The target is a bacterial transcriptional regulator of the TetR/AcrR family.

Target sequence: MGSMSERAPAGEARPDQRLVRGERSRRSITRHAVDIASAEGLNGLSIGRLAADLGLSKSGVQTLFGTKEALQLAVVESADEQFAEAVVRPAMDEPEGAARVRALIEGWITYATTPLFAGGCFWSQNLPEFDSRPGRVRDALFAQHRNWLDLIAGELRYAVDAGEIAGVDPELAAFQIAAVLAAANCAVRVGDDDAVRKARLVVGGLLRPLG

Starting binder sequence: SRSRRRRARQRFIKKQTRKRIKLLLKEVDKDSDVAKFLRQLRKIANKPKIDKEDAEKLLKKIIKEFKKVAEGGDNEEDERILISAIVMVRLLLR

Computed backbone of the complex, before any changes:
Amino acid sequence: MGSMSERAPAGEARPDQRLVRGERSRRSITRHAVDIASAEGLNGLSIGRLAADLGLSKSGVQTLFGTKEALQLAVVESADEQFAEAVVRPAMDEPEGAARVRALIEGWITYATTPLFAGGCFWSQNLPEFDSRPGRVRDALFAQHRNWLDLIAGELRYAVDAGEIAGVDPELAAFQIAAVLAAANCAVRVGDDDAVRKARLVVGGLLRPLG
Amino acid sequence: SRSRRRRARQRFIKKQTRKRIKLLLKEVDKDSDVAKFLRQLRKIANKPKIDKEDAEKLLKKIIKEFKKVAEGGDNEEDERILISAIVMVRLLLR
């Protein structure tokens, strides 16, 4: 009977297994907290409320996240990771420029209306809620929004430079696209299903080929 | 009005719940326990008015199964789906 084989799994595996389980549970709970925040906002999200909503002990959730701010930041990061996986990464398979912009926009529409998150677009819900709340959560949300605008503007700039589209200012057009998509998300939430068609028409107008 | 806005919100959440359930049911074993919970949730979401008693009973069952799966630790996909179901029921109840 080998004493090492019987002891090594119990002693060393317990700390490693507990750490791995804790991180997996944290990730799983964070992903679903994104759903809650997409529908109801980050401001009302707390350790105690998350525990109650999911039927978990408050102390268990406290151990996973620490503070309300840490929970909120984890949720913001998880939303961005899920968005990048669902929308950004697939669009990178398209050629730079107009084709990639079209893929980004259609991917966004699918993300908001399928939907990926229970409440639709996470940022449409949470940016207005935090625009007057200085702090790390506000900074993270607005950095992610700027990255999205910069991504669209960069692809539009490539499209203009390559002669694929004309008559657009890339930064202004990225702003227009983001604004129209946010408006469509809001309109869909109140029952205006035609808003997506309107958003596609606006984007189509901005992406007209050179003449 | 508040009443009109509340009814619009409820219709939106029901519509989103039905869409998400349809996608999740394509991903799971149709004979699995998680598939059974998703079909029960679909029935609740399809009713014109949410039967709160039925939703609360289902919520308790899903939470119990989530805790069992989470403690076992070897089915991350079921854990993910069960938490998603909990959130969907919670949103329907509000």

All structures and effects on binding described here are computed, and none has been tested experimentally.

The first mutant changes binder phenylalanine 12 to arginine in helix 1 and serine 84 to leucine in helix 4. Phe12 rests against target Gly119 and Arg189, and the Ser84 backbone hydrogen-bonds to target His32. Predicted affinity decreases sharply, so the starting design remains the baseline. The model finds no reliable complex, perhaps because an aromatic contact is lost or leucine crowds the histidine.

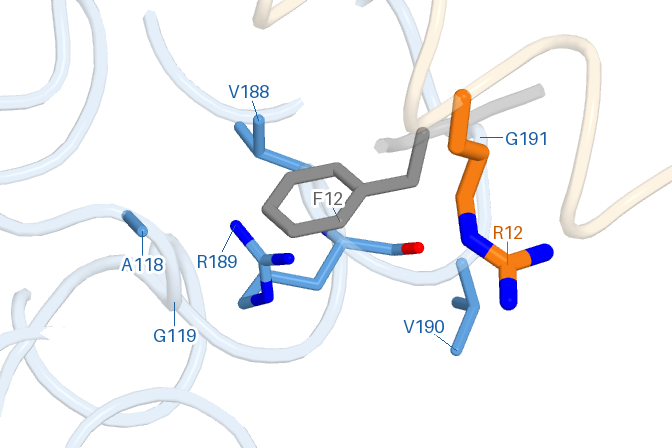
Binder phenylalanine 12 to arginine, with the old side chain gray, the new one orange, and target residues including Gly119 and Arg189 blue. Throughout, dashed lines are the polar contacts of just the one model drawn; the description keeps to bonds found in a majority of the models.

Alanine 8 to isoleucine alters a helix 1 residue that only grazes target Arg189. By the model, this mutant is more likely to bind, and it becomes the baseline. Ile8 meets target Val190, suggesting that the larger side chain reaches a nonpolar surface that alanine cannot.

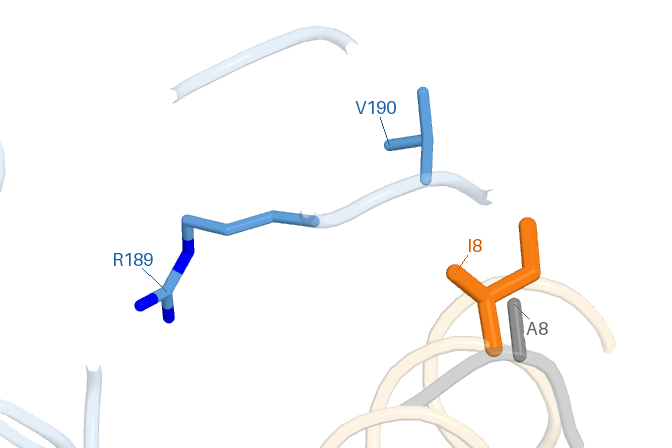
Binder alanine 8 to isoleucine, beside target Arg189 and Val190.

Lysine 19 to threonine is paired with arginine 80 to methionine. In helix 1, Lys19 hydrogen-bonds to the target's Thr113 backbone and touches its Thr114 and Pro115; in helix 4, the Arg80 backbone bonds to target His32. Predicted affinity decreases, and the baseline stands. Met80 keeps the backbone bond and touches target Arg31, but Thr19 retains only target Thr114, so lost reach may be responsible.

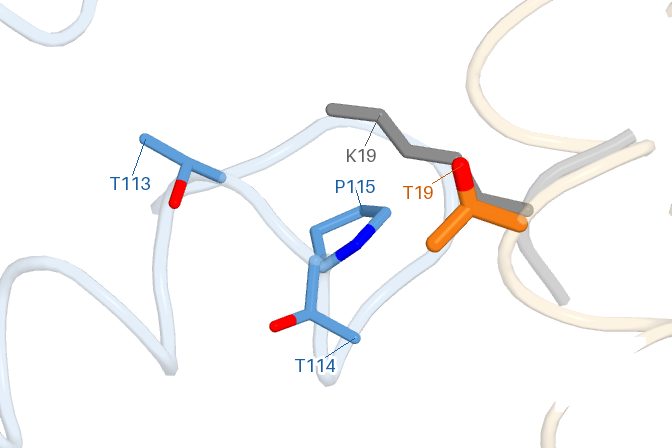
Binder lysine 19 to threonine, with target Thr113, Thr114 and Pro115.

In helix 1, lysine 15 to glutamine accompanies glutamine 16 to aspartate. Lys15 forms a salt bridge with target Asp193, and Gln16 lies against target Pro115. The mutant is far less likely to bind, by the model, and is dropped. It has no dependable placement; making the binder more negative near target aspartates plausibly hurts.

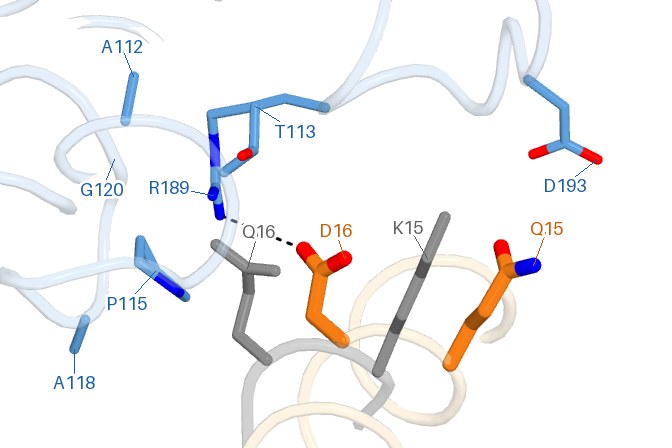
Binder lysine 15 to glutamine and glutamine 16 to aspartate, near target Pro115 and Asp193.

Arginine 9 to asparagine replaces a helix 1 residue that pairs with target Glu40. Predicted affinity decreases, so arginine stays. Asn9 merely brushes target Arg189. Because the mutation is made alone, it points to the value of the salt bridge, which a short, neutral amide cannot form.

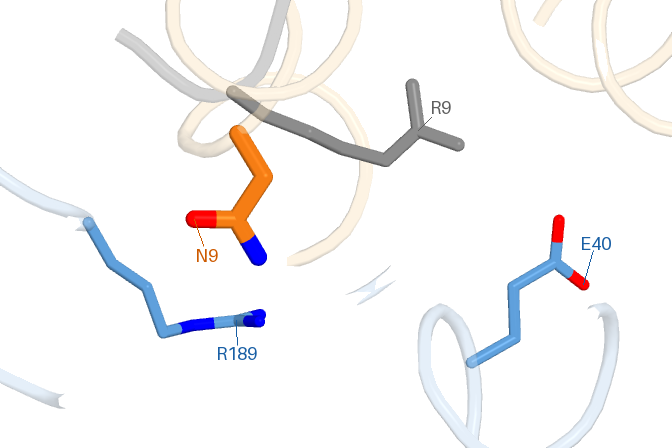
Binder arginine 9 to asparagine, with target Glu40 and Arg189.

Next come lysine 19 to alanine and, in helix 4, isoleucine 83 to valine. Lys19 lies along target Thr113 to Pro115, and Ile83 against target His32. The model rates binding less likely, and neither mutation is kept. Val83 still contacts the histidine, whereas Ala19 loses the backbone hydrogen bond and scarcely reaches target Thr114. Shortening residue 19 is again the suspected cause.

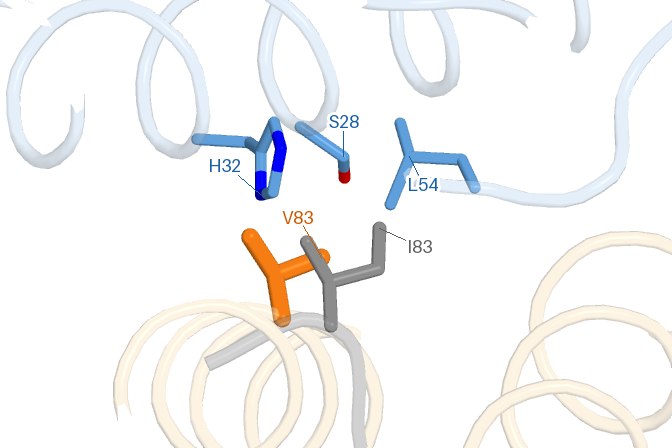
Binder isoleucine 83 to valine, among target Ser28, His32 and Leu54.

Alanine 70 to methionine is combined with arginine 80 to glutamate. Ala70, in helix 3, has no lasting target contact, and Arg80 bonds to target His32 through its backbone. Predicted affinity increases, and both mutations enter the baseline. Met70 reaches target Leu56, while Glu80 keeps the backbone bond, touches target Ser28 and forms a salt bridge with target Arg31. Hydrophobic contact, complementary charge or both could explain the gain.

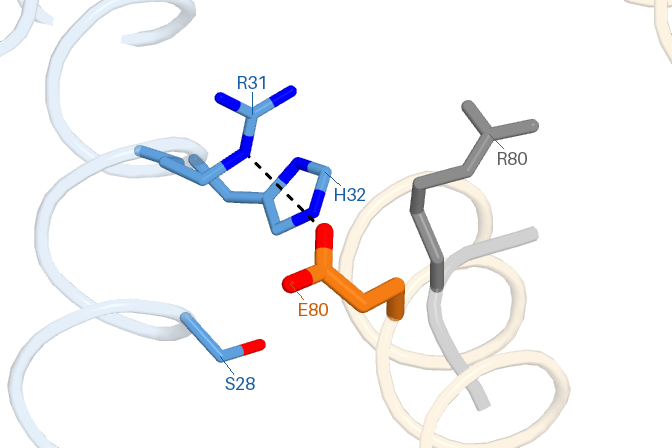
Binder arginine 80 to glutamate, with target Ser28, Arg31 and His32.

Glutamine 16 to arginine and leucine 24 to glutamate both fall in helix 1. Gln16 touches target Pro115, while Leu24 makes no consistent contact. The model finds this mutant more likely to bind, making it the baseline. Arg16 pairs with the target's Asp35, hydrogen-bonds to its Leu116 backbone and lies along its Pro115, Phe117 and Ala118. Binder Arg20 gives up the same polar partners. Since Glu24 stays off the interface, Arg16 is the likelier contributor.

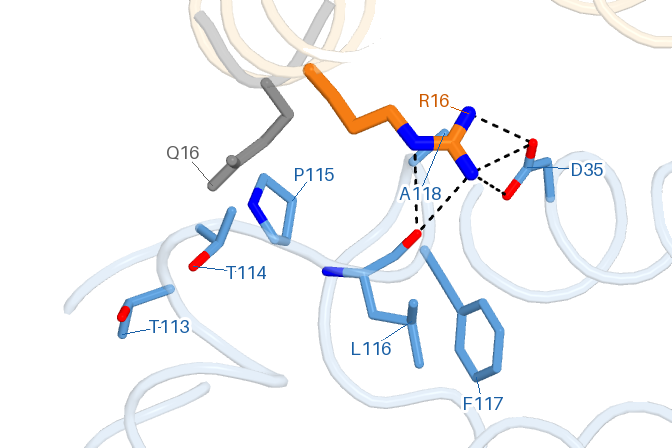
Binder glutamine 16 to arginine, with target Asp35 and the loop from Thr113 to Ala118.

Valine 87 to isoleucine enlarges a helix 4 residue seated against target His32 and Ile36. Predicted affinity is essentially unchanged, and the baseline keeps valine. Ile87 touches the same residues, so the extra carbon seems to be tolerated without adding much.

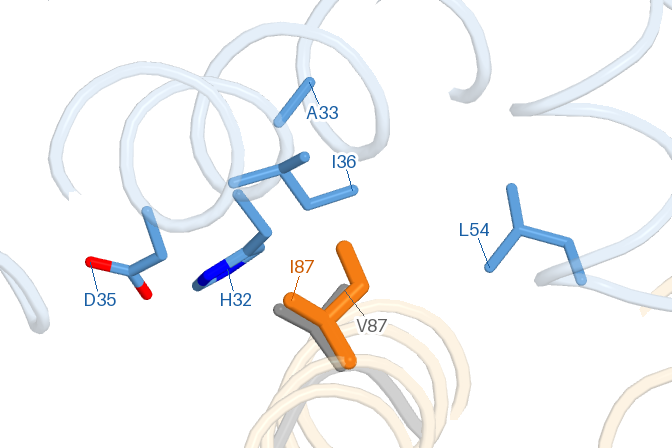
Binder valine 87 to isoleucine, near target His32 and Ile36.

Another mutant joins lysine 19 to arginine with glutamate 80 to glycine. Lys19 now touches only target Thr114, while Glu80 contacts target Ser28, Arg31 and His32. Binding becomes less likely, by the model, and the baseline holds. Arg19 preserves its contact, but Gly80 offers only a backbone bond to the histidine. The lost salt bridge and glycine's poor helix propensity are plausible causes.

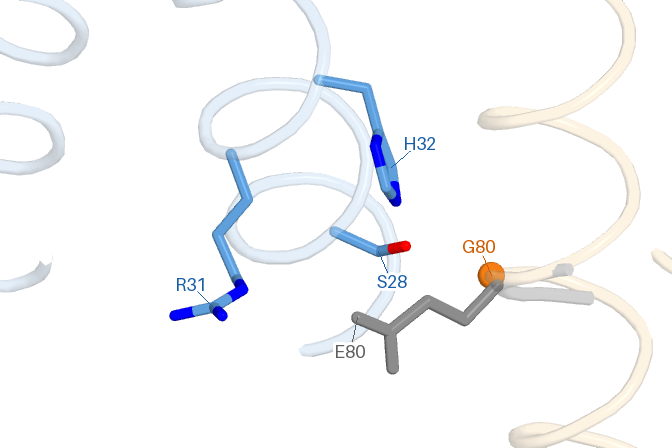
Binder glutamate 80 to glycine, with target Ser28, Arg31 and His32.

Phenylalanine 12 to tyrosine, arginine 16 to glutamine, methionine 70 to leucine and serine 84 to threonine are made together. Phe12 and Arg16 cover the target loop from Pro115 to Gly120, with Arg16 also bridging to target Asp35; Met70 touches target Leu56, and Ser84 target His32. Predicted affinity decreases greatly, and all are discarded. Tyr12 shifts toward target Val188 and Arg189 and bonds to the target's Gly120 backbone. Gln16 keeps only target Pro115, Leu70 makes glancing contacts, and Thr84 has no stable partner. Several losses probably add up.

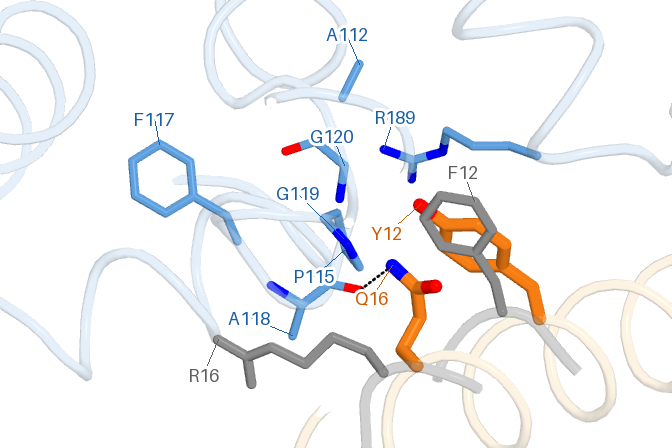
Binder phenylalanine 12 to tyrosine and arginine 16 to glutamine, near target Pro115, Ala118, Gly120 and Arg189.

The next mutant carries arginine 20 to leucine, phenylalanine 66 to histidine, glutamate 80 to arginine and arginine 94 to glycine. Arg20 skims target His32 and Leu116, Phe66 in helix 3 meets target Leu56, Glu80 pairs with target Arg31, and the terminal Arg94 with target Glu40 and Asp53. By the model, it is much less likely to bind, leaving the baseline intact. No convincing complex emerges, possibly because salt bridges are removed at both ends of helix 4.

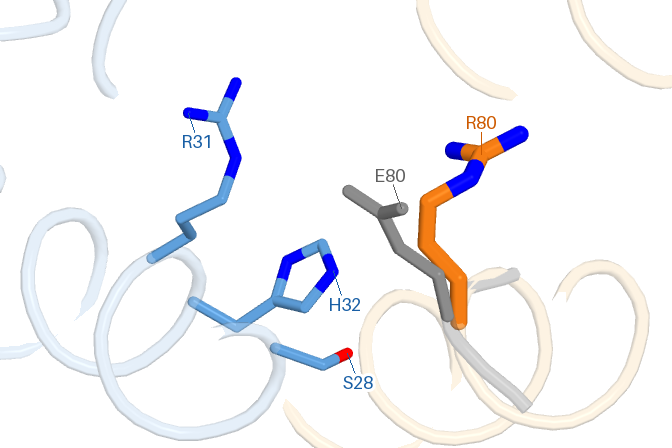
Binder glutamate 80 to arginine, with target Ser28, Arg31 and His32.

Serine 84 to isoleucine and valine 87 to glutamine alter residues that both touch target His32, with Val87 also meeting target Ile36. Predicted affinity decreases steeply, and the pair is rejected. The model cannot place the binder reliably. Isoleucine may crowd the histidine, and glutamine may bury a polar group on a nonpolar patch.

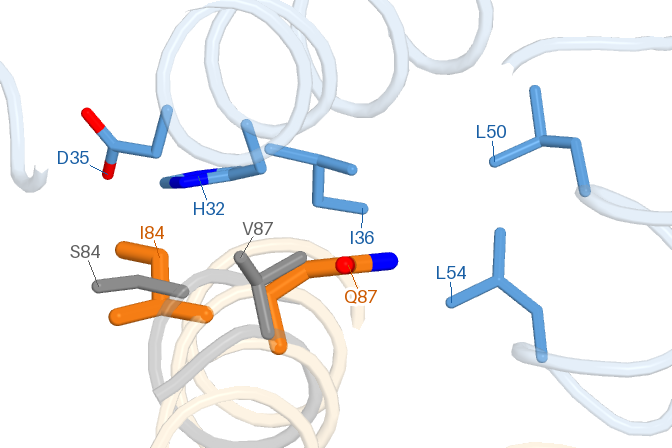
Binder serine 84 to isoleucine and valine 87 to glutamine, near target His32, Asp35 and Ile36.

Arginine 16 to tyrosine comes with phenylalanine 66 to tyrosine, glycine 72 to alanine and valine 87 to isoleucine. Arg16 engages target Asp35 and the Pro115 loop, Phe66 target Leu56, and Val87 target His32 and Ile36; Gly72, in helix 3, has no regular partner. Predicted affinity increases, and this mutant becomes the baseline. Tyr16 hydrogen-bonds to target Asp35 and lies along target Pro115 through Ala118, while the other mutated positions gain no partners. The ring may fit this loop well, and alanine may stabilize its helix, but neither effect is isolated.

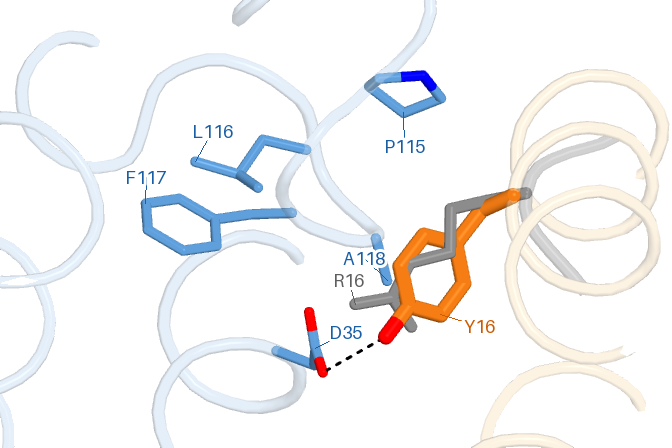
Binder arginine 16 to tyrosine, with target Asp35 and Pro115 through Ala118.

Helix 4 then receives glutamate 79 to aspartate, glutamate 80 to serine, isoleucine 83 to tryptophan and arginine 90 to serine. Glu79, Glu80 and Arg90 form salt bridges with target Arg24, Arg31 and Asp53, respectively, and Ile83 nestles among target Ser28, Ile29 and His32. The model makes binding far less likely, and the baseline is retained. No trustworthy arrangement results; lost charge pairs and an oversized tryptophan are reasonable suspects.

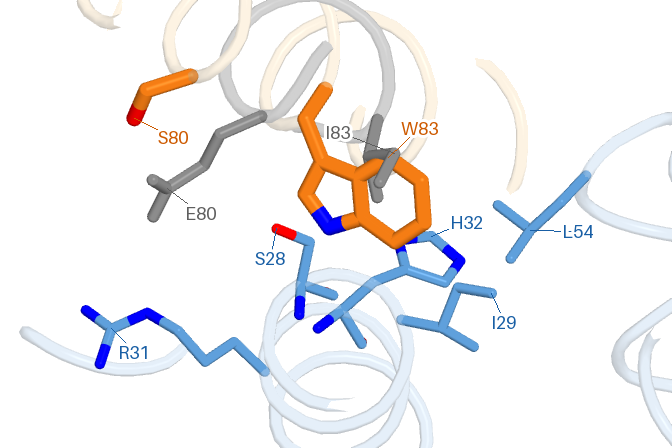
Binder isoleucine 83 to tryptophan and glutamate 80 to serine, near target Ser28, Ile29, Arg31 and His32.

The best design carries Ile8, Tyr16, Glu24, Tyr66, Met70, Ala72, Glu80 and Ile87, and its predicted affinity is far above that of the start.

Final binder sequence: SRSRRRRIRQRFIKKYTRKRIKLELKEVDKDSDVAKFLRQLRKIANKPKIDKEDAEKLLKKIIKEYKKVMEAGDNEEDEEILISAIIMVRLLLR

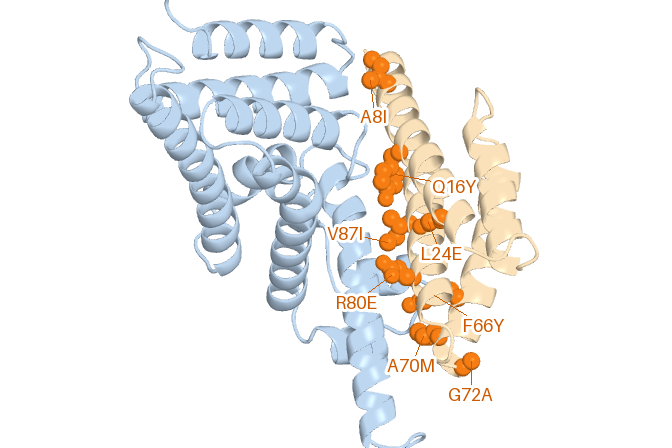
The final complex, with the target pale blue, the binder pale orange, and side chains that differ from the start as orange spheres.

The predictions favor a binder whose helix 1 covers the target's Pro115 loop with Phe12, a large hydrogen-bond donor at 16 that reaches target Asp35, and a long side chain at 19. Nearby, they favor a hydrophobic residue at 8 for target Val190 and arginine at 9 for target Glu40, the preferences best supported by single mutations. In helix 3, an aromatic residue at 66 and methionine at 70 suit target Leu56.

Along helix 4, the model prefers branched aliphatic residues at 83 and 87 and a small serine at 84 around target His32. Glutamates at 79 and 80 complement the target's arginines, while arginines at 90 and the terminal 94 complement its acidic residues. Mostly on the evidence of combined mutations, the predictions disfavor removing these charge pairs, adding bulk at 83 or 84, placing an acid at 16, or making 12 or 87 more polar.